The target was an Fe-S oxidoreductase from Flavihumibacter.

Target sequence: MNKLTYPIDLGFIAEESERLVAENEQFRSYLRSLDQDLDTTVQALNQRISSAVDCTACGNCCRSLLINVSQEEAVALADRTGLSLAELKQSHLEESLGGQLIINTIPCHFLEQNKCTIYENRFAECREFPHLHKDGFRDRLFGILMHYGRCPIVYYVVEELKGITDFRTNTNLAI

Starting minibinder sequence: QSPRARIVAEILRQSKELAKKARGKLRRTFEDFINYVLENDPEKIYPDAQEDFAKLKILLRRQQQ

Folding the sequences together gives this model.
Amino acid sequence: MNKLTYPIDLGFIAEESERLVAENEQFRSYLRSLDQDLDTTVQALNQRISSAVDCTACGNCCRSLLINVSQEEAVALADRTGLSLAELKQSHLEESLGGQLIINTIPCHFLEQNKCTIYENRFAECREFPHLHKDGFRDRLFGILMHYGRCPIVYYVVEELKGITDFRTNTNLAI
Amino acid sequence: QSPRARIVAEILRQSKELAKKARGKLRRTFEDFINYVLENDPEKIYPDAQEDFAKLKILLRRQQQ
């Protein structure tokens, strides 16, 4: 294999996210108008980039991510911590309008010394993040871009996708 | 109209109100979210839109603390 590298430079990625806010808004609009299937392309980028990025050396999502929690996972967590589900919901969770539970603690309650204290029993979202392996990329792009300045995998996938789709050439944003 | 479309319509209404309370980059993020919801089929974006909205509300609450 190759000399491609995807350095973990969280400061640079955060700065680029702020600098490129308007560009990324235009990119989302551009992809909405683009009449092609993006899922296969994004999934291939994700496989290559996620295998090259050492997430155990990064740890940024545990410090910044709002984590979706299933009802079953919430019950298991309540059981493990000795809290009722109602107590857990008051202290650690937010419920969406449609009933989805989200960990509302940043940093994550289970992060200690850059390690997850429940690693063997991680939430499914922590195992699957940043979810670029799933179909429906275009419909999830708003949420994915919320992680652009925080997750190197998201940053590099989005930046390479701009090239693959000829975004800057077709929109003249390089000016 | 479907239950999903009603929830997305309520998300849109609340987002317009909450955007007025947000400052700086978060306000721009709320405005971008509003455009995203307006530009897309409620049935297709529903699961992700509710999750994104809940996360935006948490971020707003923290900004106001």

All structures here, and the binding outcomes drawn from them, were computed rather than measured.

With Arg61Met, in the binder's third helix, predicted binding dropped below that of the starting design. Arg61 had formed a salt bridge with the target's Glu94, which neutral methionine cannot do. The variant could not be placed reliably on the target, so that explanation remained an inference.

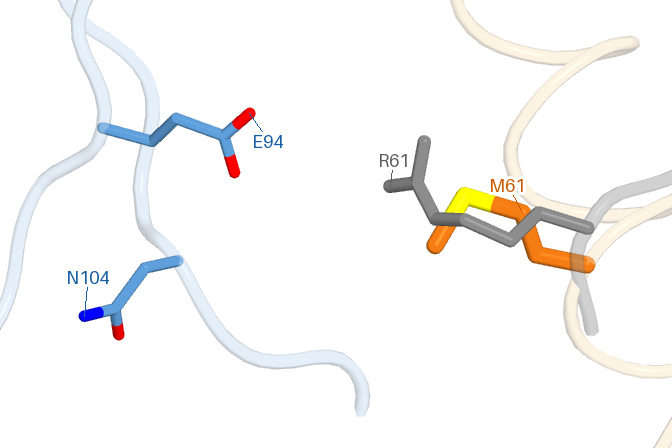
Arg61Met beside target Glu94 and Asn104, with the old side chain gray, the new one orange and target residues blue. The close-ups each come from a single predicted structure, whose polar contacts are dashed; some don't hold up in repeat predictions, and the text doesn't count them.

Given Phe33Leu, in the second helix, binding was expected to diminish. Phe33 had rested against the target's Phe142. No dependable binding position emerged, but the smaller leucine may have been a poor substitute for one aromatic ring meeting another.

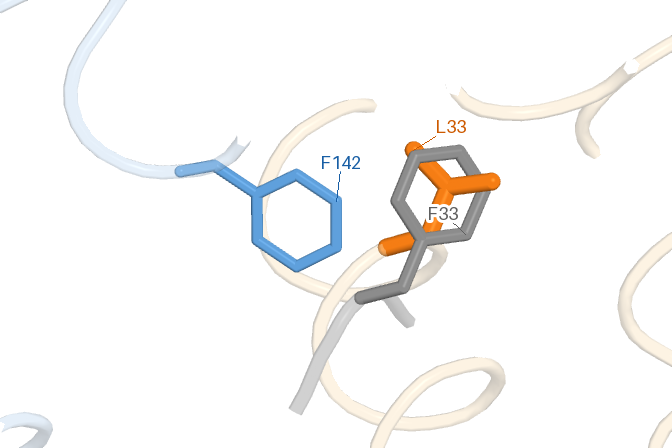
Phe33Leu beside target Phe142.

The Tyr36Lys variant was predicted to lose affinity. From the second helix, Tyr36 had both packed against target Phe142 and hydrogen-bonded to the backbone of target Asp139. A flexible, charged lysine probably could not fill both roles, though its placement was uncertain.

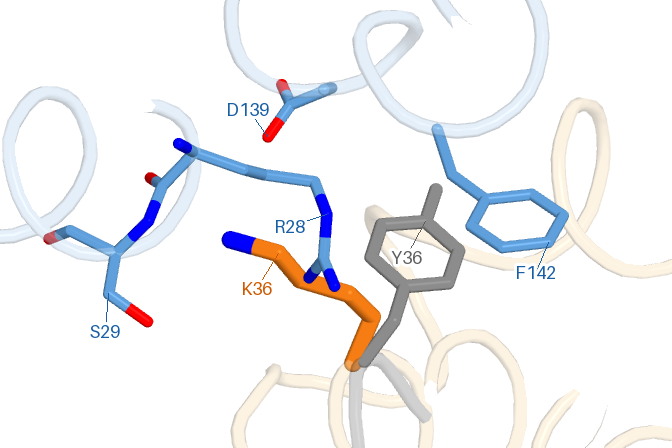
Tyr36Lys laid onto the earlier pose, near target Arg28, Asp139 and Phe142.

For Lys25Leu, also in the second helix, the computed outcome was a loss of affinity. Lys25 had lain against the target's Glu18 and paired with its charge. Leucine would forfeit that salt bridge, although the complex was too uncertain to show its contacts.

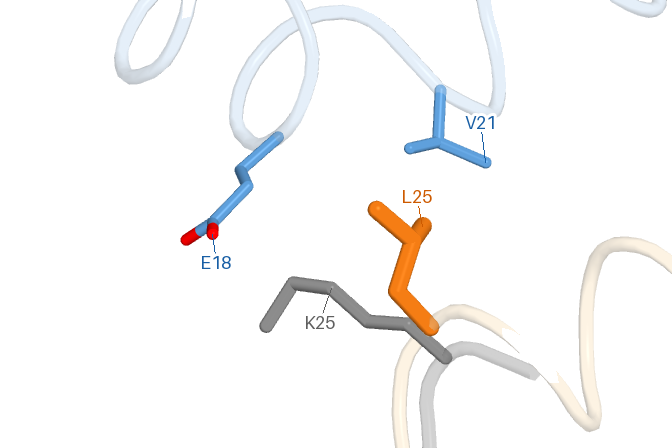
Lys25Leu near target Glu18 and Val21.

With Tyr36Ile/Ile58His, modelled binding fell. One mutation removed the tyrosine's ring and hydroxyl, and the other put a polar ring where Ile58, in the third helix, had touched target Leu66, Glu94 and Asn104. The structure was unreliable, and the two effects could not be separated.

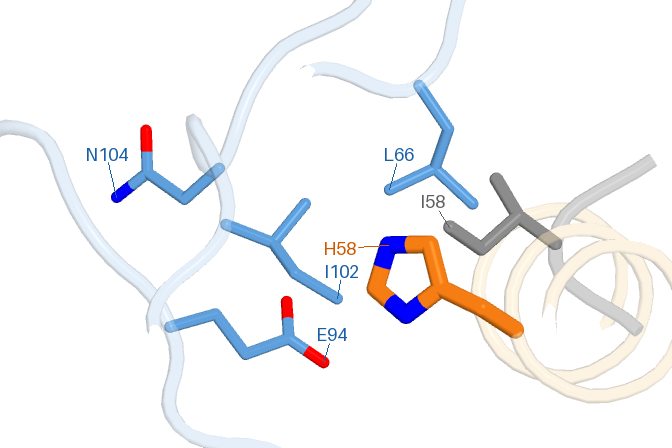
Ile58His among target Leu66, Glu94, Ile102 and Asn104.

Given Glu39Asp/Asp52Arg, weaker binding was expected. Glu39, in the second helix, had held target Arg32 through a salt bridge, packing and a backbone hydrogen bond, while Asp52, in the third, had touched target Phe142. Either the shortened acid or the bulky arginine could have hurt, and no trustworthy pose settled it. The starting sequence remained the working design.

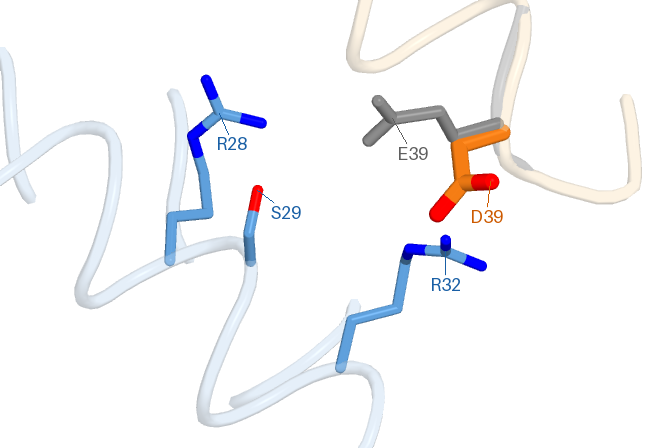
Glu39Asp laid onto the earlier pose, near target Arg28, Ser29 and Arg32.

With Asp32Met, in the second helix, predicted binding rose sharply. Asp32 had touched target Phe142 and formed a salt bridge with target Arg28, but sat near the like charge of target Glu25. Methionine packed against both Glu25 and Phe142. Replacing repulsion with packing apparently far outweighed the lost bridge, and this variant became the working design.

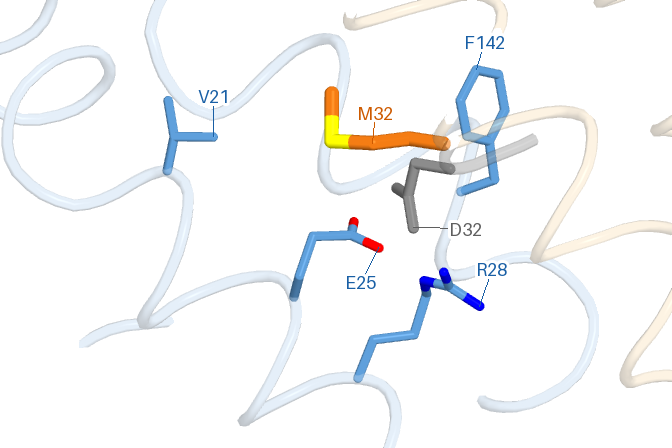
Asp32Met among target Val21, Glu25, Arg28 and Phe142.

Given Asp52Asn, binding was expected to improve. Both side chains touched target Phe142, but a neutral amide is probably easier to bury beside that ring than a carboxylate. The binder's Asp48 also gained hydrogen bonds to the target backbone at Phe142 and Gly143. The mutation was kept.

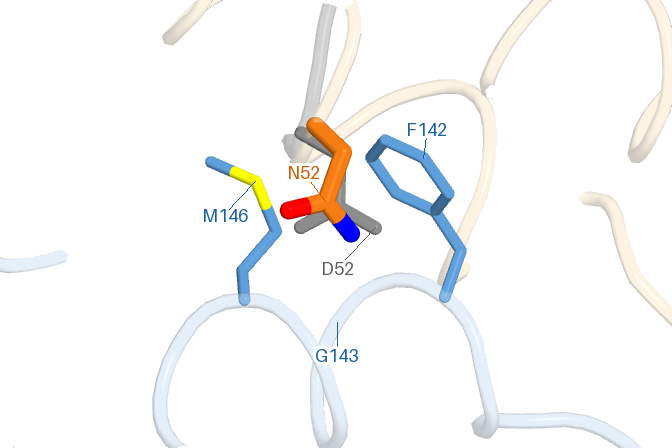
Asp52Asn near target Phe142, Gly143 and Met146.

The Asp48Tyr/Gln50Asp variant, altered early in the third helix, was predicted to gain affinity. Tyr48 gave up those backbone hydrogen bonds but lay against target Asp139 as well as Arg140. Where Gln50 had only grazed the target, Asp50 hydrogen-bonded to its Ser96 and the backbone of its Leu97 and Gly98, donors well suited to a carboxylate. Either change could have helped, and both were carried forward.

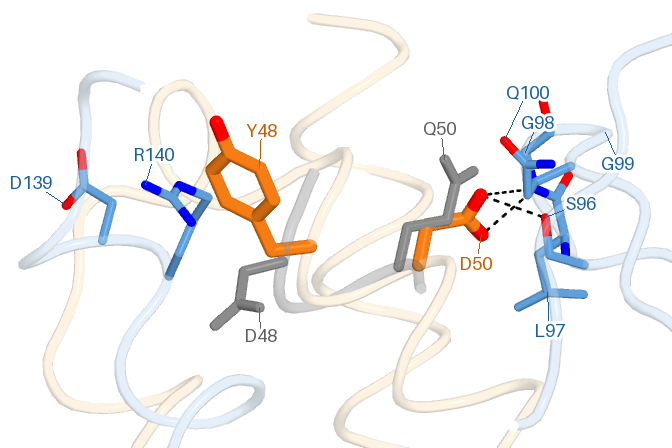
Asp48Tyr/Gln50Asp with target Ser96, Leu97, Gly98, Asp139 and Arg140.

For Glu51Met/Lys55Thr, in the middle of that helix, the predicted outcome was a gain of affinity. Both old residues had hydrogen-bonded to target Asn68, and Lys55 had also engaged target Leu66, Ile102 and, through a salt bridge, Glu125. Now Met51 packed against the target's Asn68, Gln100 and Ile102, and Thr55 against its Leu66, Ile106 and Met146. This largely nonpolar patch seemed to prefer uncharged partners, and the pair joined the working design.

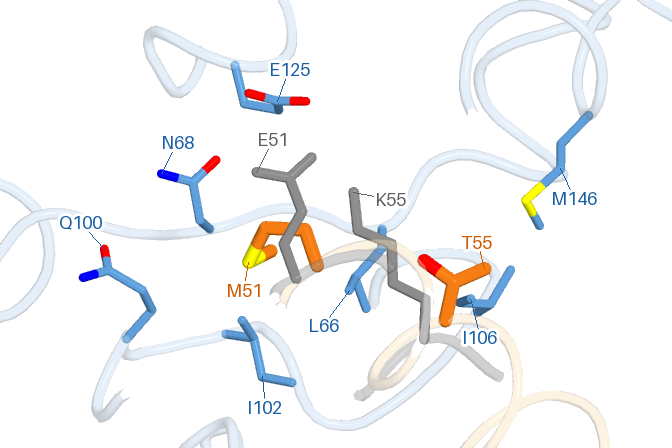
Glu51Met/Lys55Thr among target Leu66, Asn68, Gln100, Ile102, Ile106, Glu125 and Met146.

With Met51Glu/Asn52Gln, computed binding dropped. Glu51 recovered its hydrogen bond to target Asn68, but lost methionine's contacts with Gln100 and Ile102 and sat near the target's negative Glu125. Gln52 still touched target Phe142. Repulsion and lost packing offered a plausible explanation, though the longer amide may have contributed.

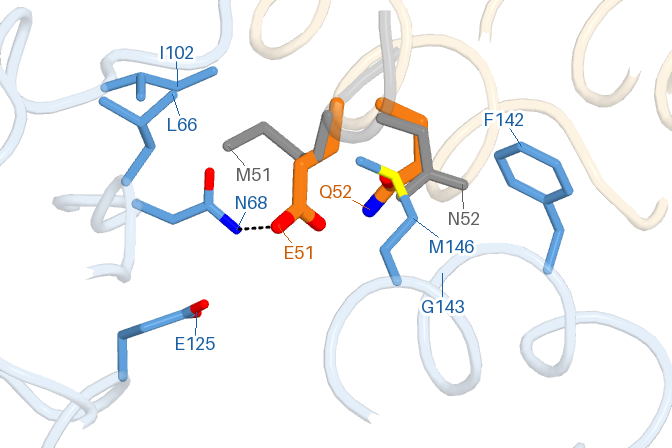
Met51Glu/Asn52Gln near target Asn68, Ile102, Glu125 and Phe142.

Given Arg28His/Phe33Ile, in the second helix, binding was expected to diminish greatly. The binder's Arg28 had formed a salt bridge with target Glu18 and leaned on Val21, whereas histidine made only a hydrogen bond to target Glu25. Ile33 still reached target Phe142, but without an aromatic ring. Both losses may have mattered.

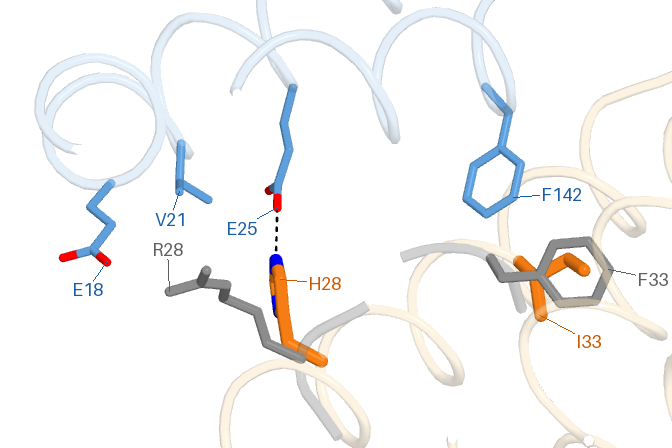
Arg28His/Phe33Ile with target Glu18, Val21, Glu25 and Phe142.

The Glu39Thr variant was predicted to keep roughly the affinity of the working design, and was not adopted. Glu39 had by then paired with the target's Arg28 and touched its Arg32, while threonine made no lasting contact. That salt bridge seemingly added little, as often happens where water competes for the charges.

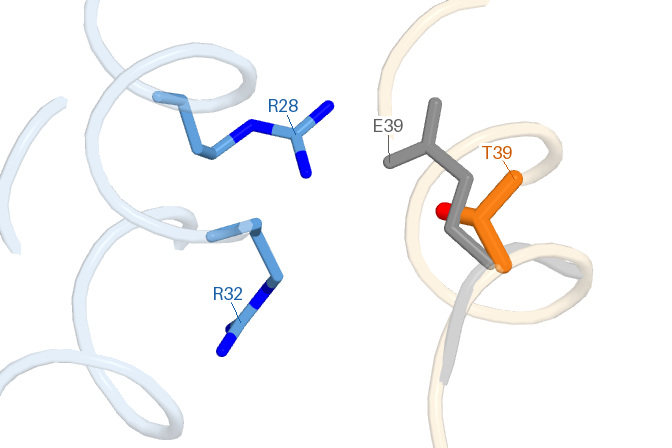
Glu39Thr beside target Arg28 and Arg32.

For Tyr36Glu, the computed outcome was a large loss of affinity. Glutamate formed salt bridges with target Arg28 and Arg32 and still touched Phe142, but the hydrogen bond to the Asp139 backbone vanished, and binder Glu39 lost its own bridge. New charge pairs apparently could not replace the tyrosine's ring and hydroxyl.

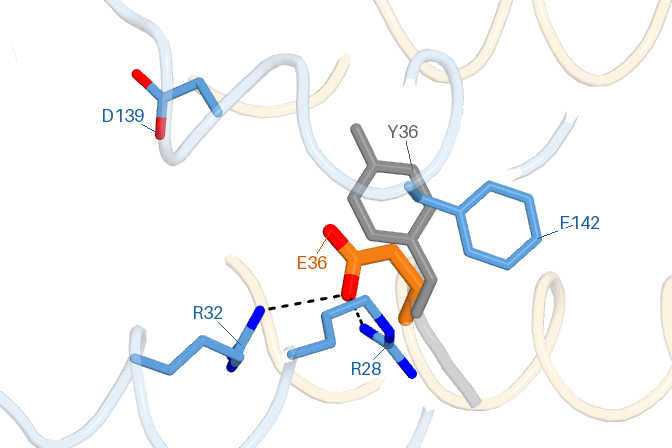
Tyr36Glu among target Arg28, Arg32, Asp139 and Phe142.

With Glu10Leu/Ile11Met, in the first helix, predicted binding stayed about level. Leu10 settled against target Leu97, which Glu10 had only brushed, while position 11 remained marginal. Binder Asp50 lost its hydrogen bond to the Leu97 backbone, perhaps offsetting the added packing. Neither mutation was kept.

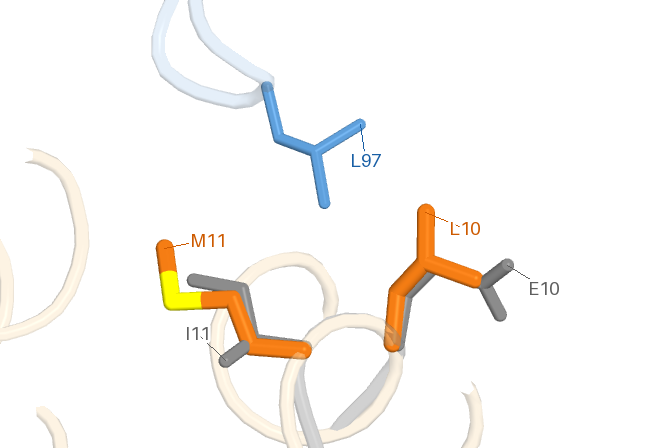
Glu10Leu/Ile11Met beside target Leu97.

Given Thr55Ser/Ile58Asn, much weaker binding was expected. Ser55 kept target Leu66 but lost Ile106 and Met146. Asn58 touched only target Ile106, where isoleucine had also covered Asn104 and Thr105, and binder Met51 lost packing too. Together, the more polar side chains probably left this hydrophobic surface poorly covered.

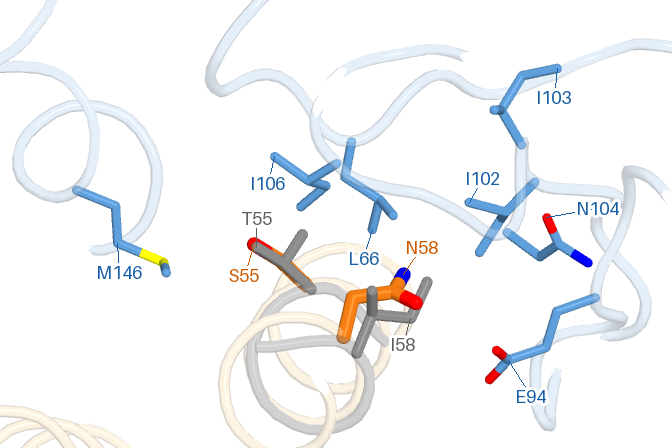
Thr55Ser/Ile58Asn among target Leu66, Asn104, Ile106 and Met146.

The Met32Arg variant was predicted to retain about the same affinity, and methionine stayed. Arginine still lay against target Glu25 but no longer against Val21, and binder Arg28 lost its contacts with target Glu18 and Val21. This tolerance suggested that the earlier gain at position 32 owed more to removing the acid than to methionine in particular.

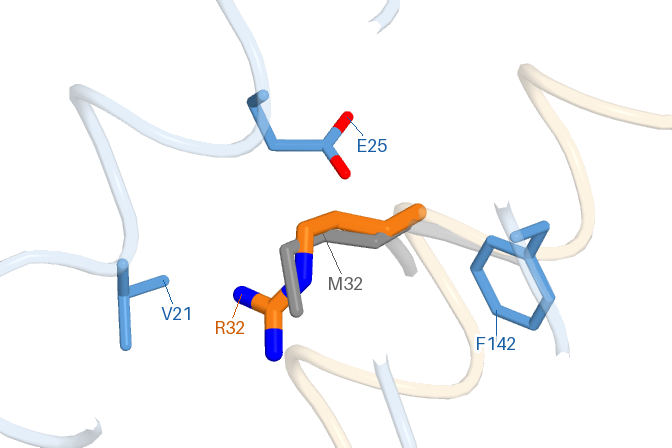
Met32Arg near target Val21, Glu25 and Phe142.

For Ile11Asn/Arg61Met, the predicted outcome was a loss of affinity. Position 11 hardly reached target Leu97 before or after. Met61 found no stable partner, surrendering arginine's salt bridge to target Glu94 and its hydrogen bond to the Asn104 backbone. Since Arg61Met alone had also fared worse, it was the likelier cause.

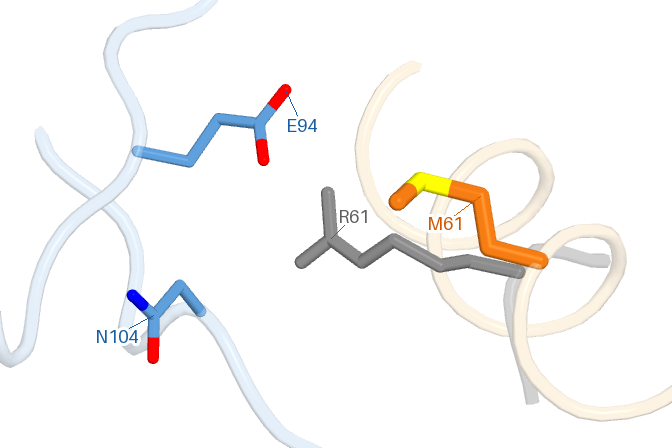
Arg61Met beside target Glu94 and Asn104.

The best design overall carried Asp32Met/Asp48Tyr/Gln50Asp/Glu51Met/Asp52Asn/Lys55Thr. It was predicted to bind far better than the start, through a confidently modelled interface.

Final sequence: QSPRARIVAEILRQSKELAKKARGKLRRTFEMFINYVLENDPEKIYPYADMNFATLKILLRRQQQ

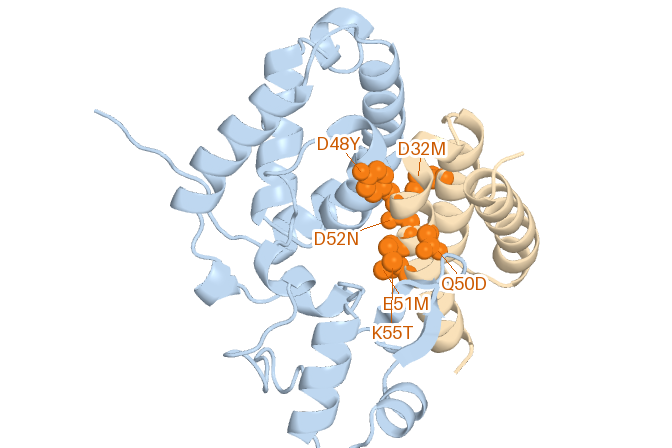
The final complex, with the target pale blue, the binder pale orange and side chains that differ from the start as orange spheres.

The predictions favored an interface carried by the binder's second and third helices. In the second, they favored aromatic Phe33 and Tyr36 against target Phe142, with the tyrosine also hydrogen-bonding to the target backbone, and positive side chains at 25 and probably 28 facing target Glu18. Position 32 did best with a long, nonacidic side chain beside target Glu25.

In the third helix, they favored a small neutral amide at 52 and arginine at 61, opposite target Glu94. On the evidence of paired mutations, they also favored tyrosine at 48, a hydrogen-bonding aspartate at 50, and Met51, Thr55 and Ile58 covering the target surface around Leu66, Ile102 and Ile106. Binder positions 10, 11 and 39 appeared more forgiving. The predictions argued against placing acids near target Glu25 or Glu125, stripping nonpolar bulk from positions 55 and 58, and giving up the aromatic rings beside target Phe142, even in exchange for new salt bridges.